Side-chain substitutions in a nanobody modelled against an Algoriphagus Fur family regulator

A histidine in a surface loop marked the modelled nanobody site on the target, a Fur family transcriptional regulator from an unclassified Algoriphagus. The site also took in nonpolar helical residues, glutamates and a pair of cysteines. Nothing described here was measured, and every structure and effect on binding is a prediction.

The target sequence, possibly a single domain of the protein, was: MRNTPARRKILAVITNSDHILSYPEIKALIGEICSRVTIYRVLERLEQEGAIYKVAGVDGTFRFGSQSPKDNRNSYIHFSCNACRSVTKLNEDSVTINGPLMHQIHFSYLSITGLCPECRESQKI

The starting nanobody (VHH) sequence was: QVQLVESGGGLVQAGGSLRLSCAASGFTDPITRMGWYRQAPGKEREFVAAIDLLRDYLYYADSVKGRFTISRDNAKNTVYLQMNSLKPEDTAVYYCAVKVFSFSLGGKFYDYWGQGTQVTVSS

A model of the two together, with the target as the first chain:
């Protein structure tokens, strides 16, 4: 795919965000540079190229995260906030499988829900 | 040529109310968060309240929850802080802050700060 202004902006917002972005969040950040159809087409192509990954959350909403050749593609952990609905990527070392495991793991994806640090602080009783 | 203009500060008796305004102008890049911070003499700047514009969510510091209300006017790109039941401990310079995603500056998030407005609560 050619490196259009739309492709550059969409990749930039996904790569530079601290969060794993939904389509509405991407649209809000890039503005009216291109149509909805073009945004989805760019996202599909970026995923096919391995520049981003796509996951479906528990609520069925798709989200997009950046991926580089140096990233661990075997395992990642997402944290979804029940209050503000933000989704962040946690360090893969945040969860450990304890005890003897006789299985050979090739890929793992874990989605965890709760309150993110900011919501936990602002919503303390 | 971006601008954040705060207004609404002043002197008020304990138990009184004030409404702060912050008008944001000149921003061509998307504003992703608008909010208020405050700094009392000899203390660190602290978070007060904010609106996350991407997820439409409101945040409050524990010390102001139930007394302060943050709101916005999307048409005027203005954020408000309604401060009720004011206490002497609320005395501080209140700063408006916005977070922006700037494509022109390399695709990064930047924070912009207002000059601040003084709020003084006498007992």
């Amino acid at each position: 795919m050619r490196n259009t202004p739309a492709r550059r902006k969409i990749l930039a917002v996904i790569t530079n965000s601290d969060h794993i972005l939904s389509y509405p969040e991407i649209k809000a950040l890039i503005g009216e540079i291109c149509s909805r159809v073009t945004i989805y087409r760019v996202l599909e192509r970026l995923e096919q190229e391995g520049a981003i990954y796509k996951v479906a959350g528990v609520d069925g909403t798709f989200r997009f995260g950046s991926q580089s050749p140096k990233d661990n593609r075997n395992s990642y952990i997402h944290f979804s906030c029940n209050a503000c609905r933000s989704v962040t990527k946690l360090n893969e070392d945040s969860v450990t499988i304890n005890g003897p495991l006789m299985h050979q793991i090739h890929f793992s994806y874990l989605s965890i829900t709760g309150l993110c640090p900011e919501c936990r602080e602002s919503q303390k009783i | 040529q971006v601008q954040l203009v705060e207004s609404g500060g002043g002197l008020v008796q304990a138990g009184g109310s004030l409404r702060l305004s912050c008008a944001a102008s000149g921003f061509t890049d998307p504003i992703t968060r608008m909010g208020w911070y405050r700094q009392a003499p000899g203390k660190e700047r602290e978070f007060v309240a904010a609106i996350d514009l991407l997820r439409d969510y409101l945040y409050y510091a524990d010390s102001v929850k139930g007394r302060f209300t943050i709101s916005r006017d999307n048409a005027k790109n203005t954020v408000y802080l309604q401060m009720n039941s004011l206490k002497p401990e609320d005395t501080a310079v209140y700063y408006c802050a916005v977070k922006v995603f700037s494509f022109s500056l390399g695709g990064k998030f930047y924070d912009y700060w207002g000059q601040g407005t003084q709020v003084t609560v006498s007992s």

Residues were numbered sequentially along each chain, without an antibody numbering scheme. Each mutant was made from, and compared with, the baseline, meaning the best design up to that point. Substitutions were always in the nanobody.

The first mutant, with leucine in place of Arg55 and asparagine in place of Tyr59, both in CDR2, was predicted to diminish binding greatly. Arg55 had formed a salt bridge with target Glu25, hydrogen-bonded to His19 and rested against His19 and Ser86, while Tyr59 had covered target Glu118 and Cys119. Leucine has no charge or side-chain hydrogen bonding, and asparagine lacks a broad ring. The mutant could not be placed reliably on the target, and either loss may have been responsible.

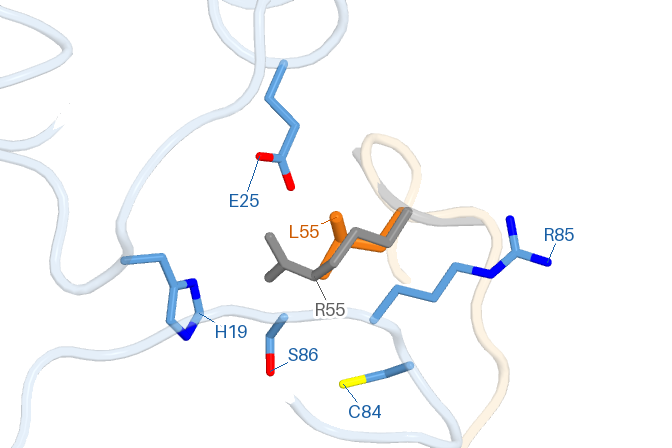
Leucine in place of Arg55, laid onto the baseline pose near target His19, Glu25 and Ser86, with the old side chain gray, the new one orange and target residues blue. Only one of the repeated predictions is pictured each time, with dashes for its possible hydrogen bonds; only those that persist from model to model count as bonds in the text.

Proline in place of Arg55, on its own, was also predicted to diminish binding sharply. No dependable binding geometry emerged. Proline can neither pair with target Glu25 nor reach out to His19 as arginine did, which suggested that these contacts mattered, although its backbone constraint could also have distorted CDR2.

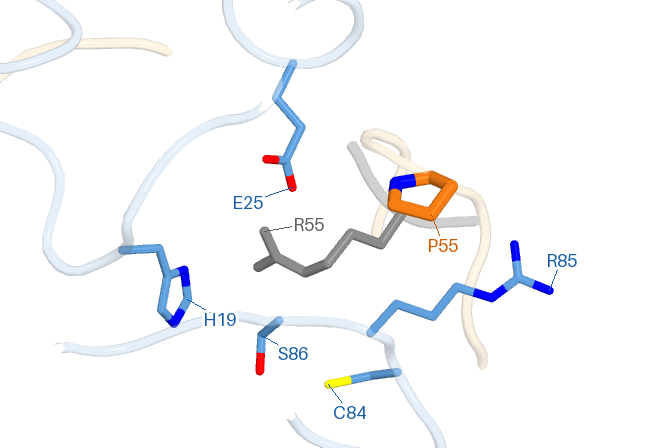
Proline in place of Arg55, laid onto the baseline pose near target His19, Glu25 and Ser86.

With isoleucine in place of Arg55 and proline in place of Leu58 in CDR2, the prediction was for diminished binding. Leu58 had made no consistent contact with the target, whereas isoleucine again removed the charge facing target Glu25. That was the likelier cause, but the mutant's position was uncertain and the two effects could not be separated.

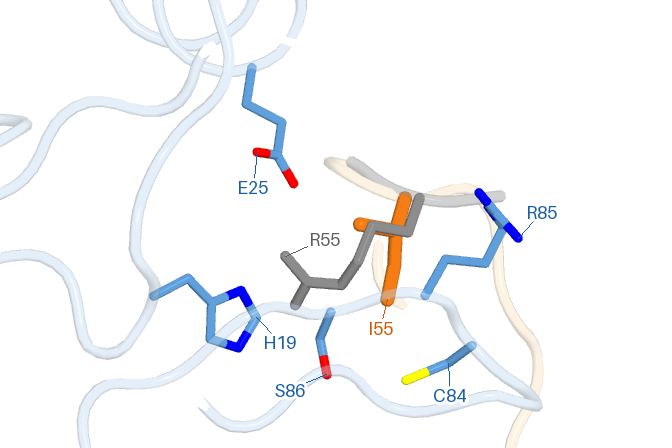
Isoleucine in place of Arg55, with target His19, Glu25 and Ser86.

Leucine in place of Tyr59, together with tyrosine in place of Phe103 in CDR3, was predicted to diminish binding markedly. Phe103 had lain on a largely nonpolar patch formed by target Lys9, Val13, Leu29 and Ile30. A hydroxyl can be costly to bury in such surroundings, and leucine offers a smaller surface to target Glu118 and Cys119 than tyrosine. Both explanations remained inferences, since no well-defined complex was obtained.

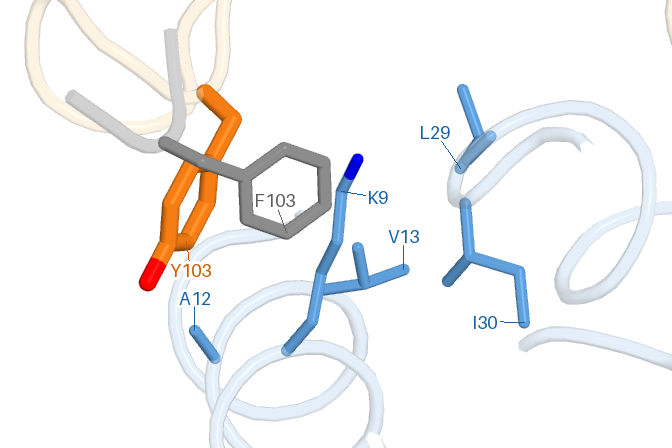
Tyrosine in place of Phe103, with target Lys9, Val13, Leu29 and Ile30.

For serine in place of Tyr57 in CDR2 and glutamate in place of Phe101 in CDR3, binding was predicted to be much diminished. Tyr57 had sat against target Ala83, Cys84 and Cys119 and hydrogen-bonded to Gln123, and Phe101 had met target Val13 and Leu29. The modelled complex became unreliable, perhaps because serine was too small to cover the cysteines, or because glutamate brought a charge to a hydrophobic surface.

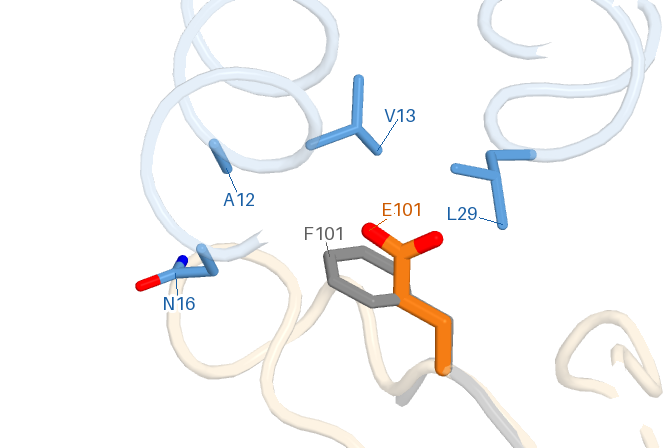
Glutamate in place of Phe101, laid onto the baseline pose near target Val13 and Leu29.

Arginine in place of Tyr59 and proline in place of Phe103 were together predicted to diminish binding severely. Although arginine could in principle pair with target Glu118, no settled arrangement supported this. The mutant had lost one ring from target Cys119 and another from the patch around Val13, and proline may also have reshaped CDR3.

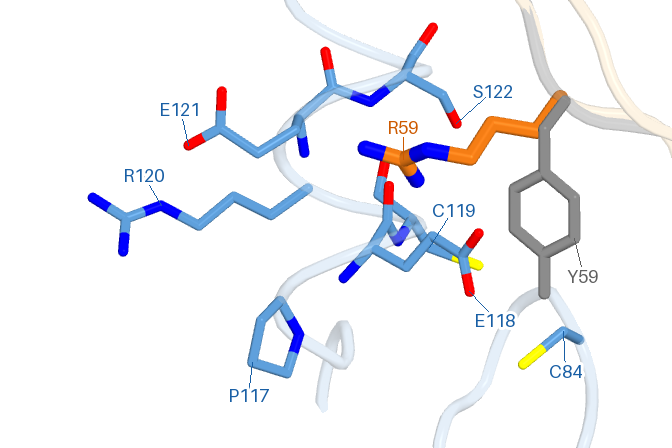
Arginine in place of Tyr59, laid onto the baseline pose near target Cys84, Glu118 and Cys119.

A mutant with isoleucine in place of Tyr59 and methionine in place of Phe103 was predicted to diminish binding. Both new side chains were hydrophobic, yet the nanobody found no convincing position. Flat rings may have fitted target Cys119 and the Val13 patch better than branched or flexible chains, although the paired change did not show which position was sensitive.

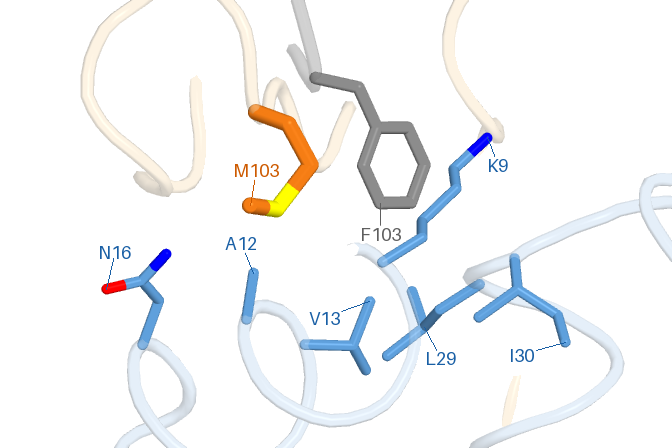
Methionine in place of Phe103, with target Lys9, Val13, Leu29 and Ile30.

Methionine in place of Tyr57, with threonine in place of Gly107 in CDR3, left predicted binding essentially unchanged. Met57 kept the contacts with target Ala83 and Cys84 but not those with Cys119 and Gln123. The backbone hydrogen bond from Gly107 to target Asn16 gave way to a glancing contact of Thr107 with Ala12 and Asn16. Elsewhere, Arg55 gained contact with target Cys84, and Phe103 lost contact with Leu29. Neither lost hydrogen bond therefore appeared essential. The starting design remained the baseline.

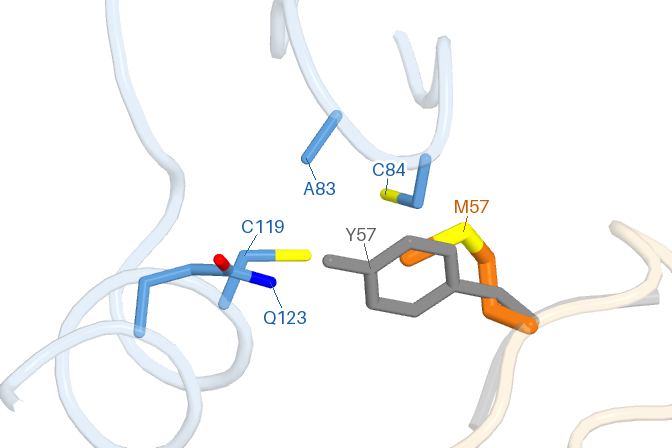
Methionine in place of Tyr57, with target Ala83, Cys84, Cys119 and Gln123.

Leucine in place of Phe101 and tyrosine in place of Phe103 gave a mutant whose binding was predicted to be strongly diminished. The two phenylalanines had shared target Val13 and Leu29, and without them the nanobody could not be positioned with confidence. Less nonpolar surface at position 101, a poorly accommodated hydroxyl at 103, or both could account for this.

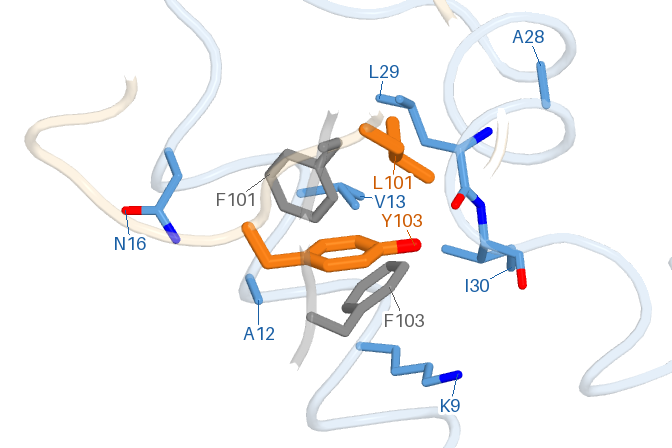
Leucine in place of Phe101 and tyrosine in place of Phe103, laid onto the baseline pose near target Val13, Leu29 and Ile30.

Arginine in place of Leu54, a single substitution in CDR2, was predicted to diminish binding greatly. Leu54 had made a hydrophobic contact with target Leu29. A long, charged side chain was probably ill suited to that spot, even with target Glu25 nearby, although the mutant yielded no trustworthy complex in which to check.

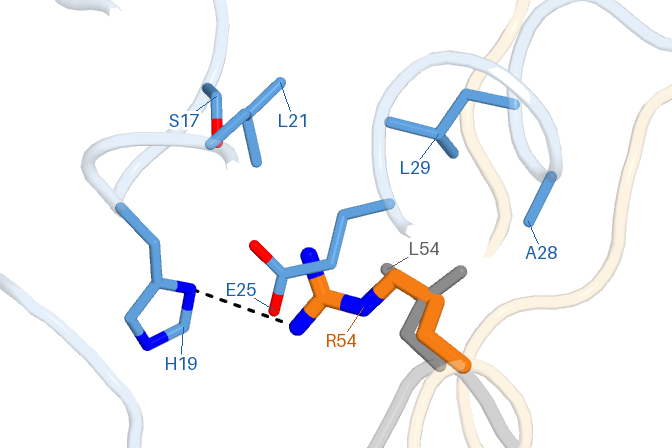
Arginine in place of Leu54, with target His19, Leu21, Glu25 and Leu29.

When histidine in place of Arg55 was combined with leucine in place of Tyr59, the prediction was for sharply diminished binding. Histidine can form hydrogen bonds, but it is shorter than arginine and mostly neutral, making it a doubtful partner for target Glu25. The ring over target Glu118 and Cys119 was also gone. The binding mode was unresolved, as was each substitution's share of the effect.

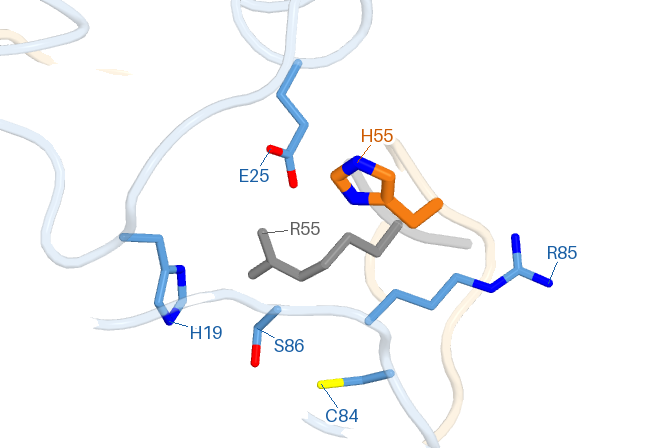
Histidine in place of Arg55, laid onto the baseline pose near target His19, Glu25 and Ser86.

Asparagine in place of Tyr57 and leucine in place of Phe103 were predicted to diminish binding by a wide margin. Small, polar asparagine may have covered target Ala83 and the cysteines poorly, and leucine may have underfilled the patch between target Lys9 and Ile30. No reliable complex was available to distinguish these possibilities, and the baseline stayed as it was.

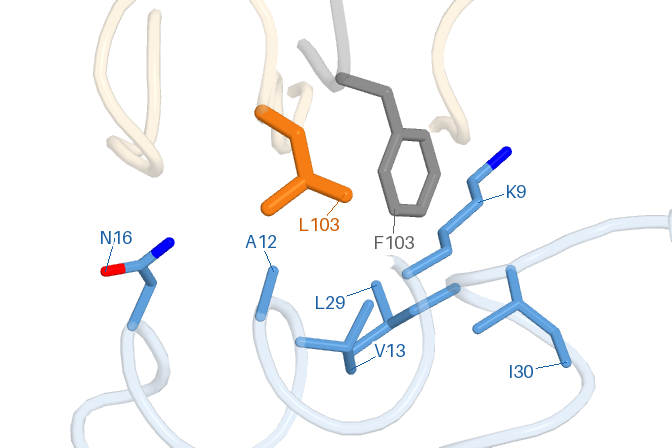
Leucine in place of Phe103, with target Lys9, Val13, Leu29 and Ile30.

Tyrosine in place of Phe109 in CDR3 was predicted to boost binding. Phe109 had only grazed target Asn16 and Ser17, and Tyr109 did the same while also brushing Leu29. A hydroxyl plausibly suited this polar edge of the site, but such faint contacts did not explain the gain. This mutant became the baseline.

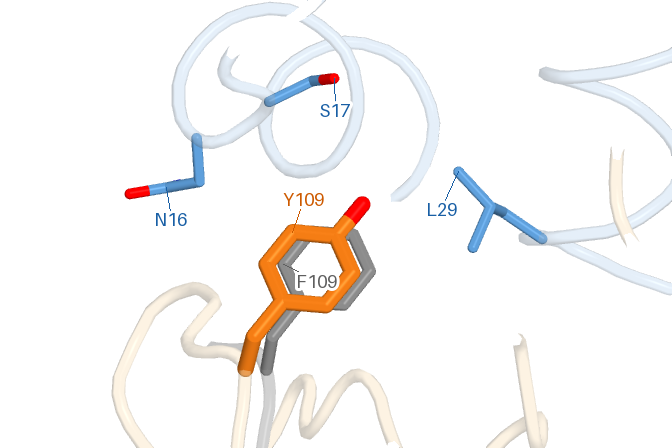
Tyrosine in place of Phe109, with target Asn16, Ser17 and Leu29.

Phenylalanine in place of Tyr57 and proline in place of Leu58, added to that design, were predicted to boost binding further. In the baseline, Tyr57 no longer had a steady hydrogen bond to target Gln123, and Phe57 preserved its packing on Ala83, Cys84 and Cys119, so the hydroxyl seemed dispensable. Pro58 lightly touched target Ser122, which Tyr59 and framework Lys65 now also contacted, while Phe101 gained target Ala12 and lost Leu29. Proline may have adjusted the shape of CDR2, but neither substitution could be credited alone. Both were carried forward.

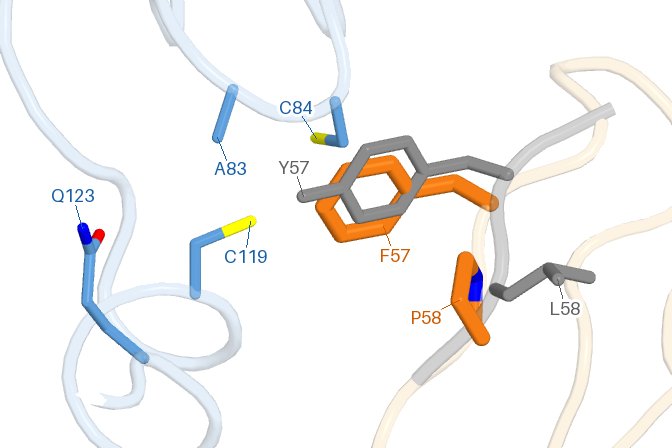
Phenylalanine in place of Tyr57 and proline in place of Leu58, with target Ala83, Cys84, Cys119 and Gln123.

With phenylalanine in place of Tyr59 and arginine in place of Lys99 in CDR3, the prediction was again for boosted binding. Tyr59 had been lying against target Glu118 and Ser122, whereas Phe59 lay against Cys84, Glu118 and Cys119, a plausible setting for a wholly nonpolar ring. Position 99 had no steady target contact before or after, though an indirect effect was possible. Framework Asp62 reached target Lys124, Tyr109 gained packing and a hydrogen bond with Asp18, and Lys65 lost a hydrogen bond to the backbone of target Glu121. Both substitutions were kept.

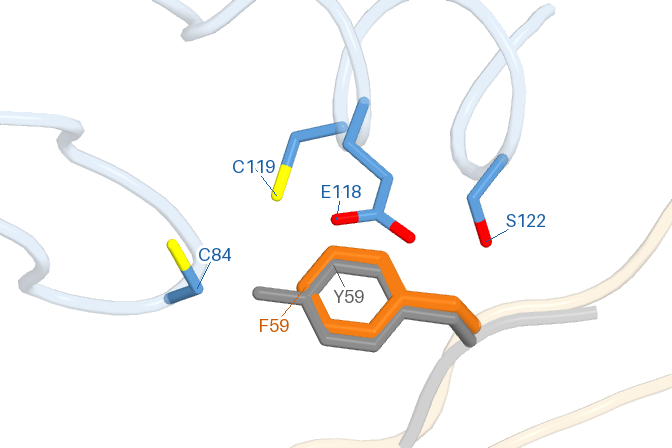
Phenylalanine in place of Tyr59, with target Cys84, Glu118, Cys119 and Ser122.

That mutant was the best overall, carrying Phe57, Pro58, Phe59, Arg99 and Tyr109. It was predicted to bind far better than the starting design, with moderate confidence in its interface. Its sequence was: QVQLVESGGGLVQAGGSLRLSCAASGFTDPITRMGWYRQAPGKEREFVAAIDLLRDFPFYADSVKGRFTISRDNAKNTVYLQMNSLKPEDTAVYYCAVRVFSFSLGGKYYDYWGQGTQVTVSS

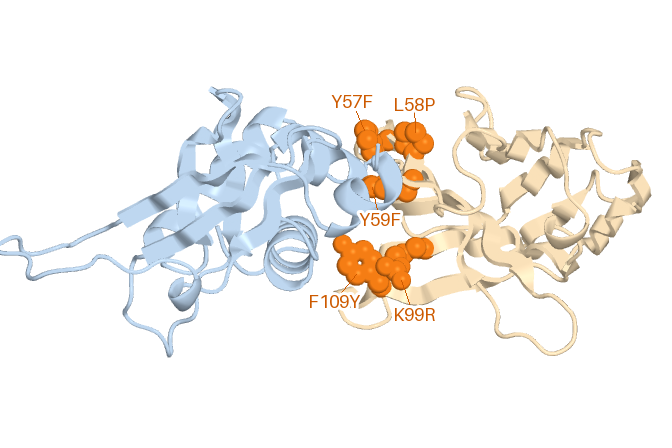
The final complex, with the target pale blue, the nanobody pale orange and side chains that differ from the start as orange spheres.

Taken together, the predictions favored two nonpolar contact areas supported by polar interactions. Nanobody Phe101 and Phe103 covered the helical patch around target Val13, with Phe103, Leu54 and Pro30 meeting Leu29. Phe57 and Phe59 covered target Cys84 and Cys119, where bulky hydrophobic side chains without hydroxyls appeared sufficient. A long, positive side chain was favored at position 55, opposite target Glu25 and His19, and tyrosine at 109, beside target Ser17 and Asp18. Salt bridges from Arg33 to target Glu118 and from Asp62 to target Lys124 were also modelled, although neither position was varied.

The clearest substitutions to avoid were arginine at 54 and proline at 55. The predictions also disfavored every other mutant that replaced Arg55, altered Phe101 or Phe103, put a small polar residue at 57, or removed the ring at 59, but those changes were tested only in pairs, so their individual costs remained uncertain.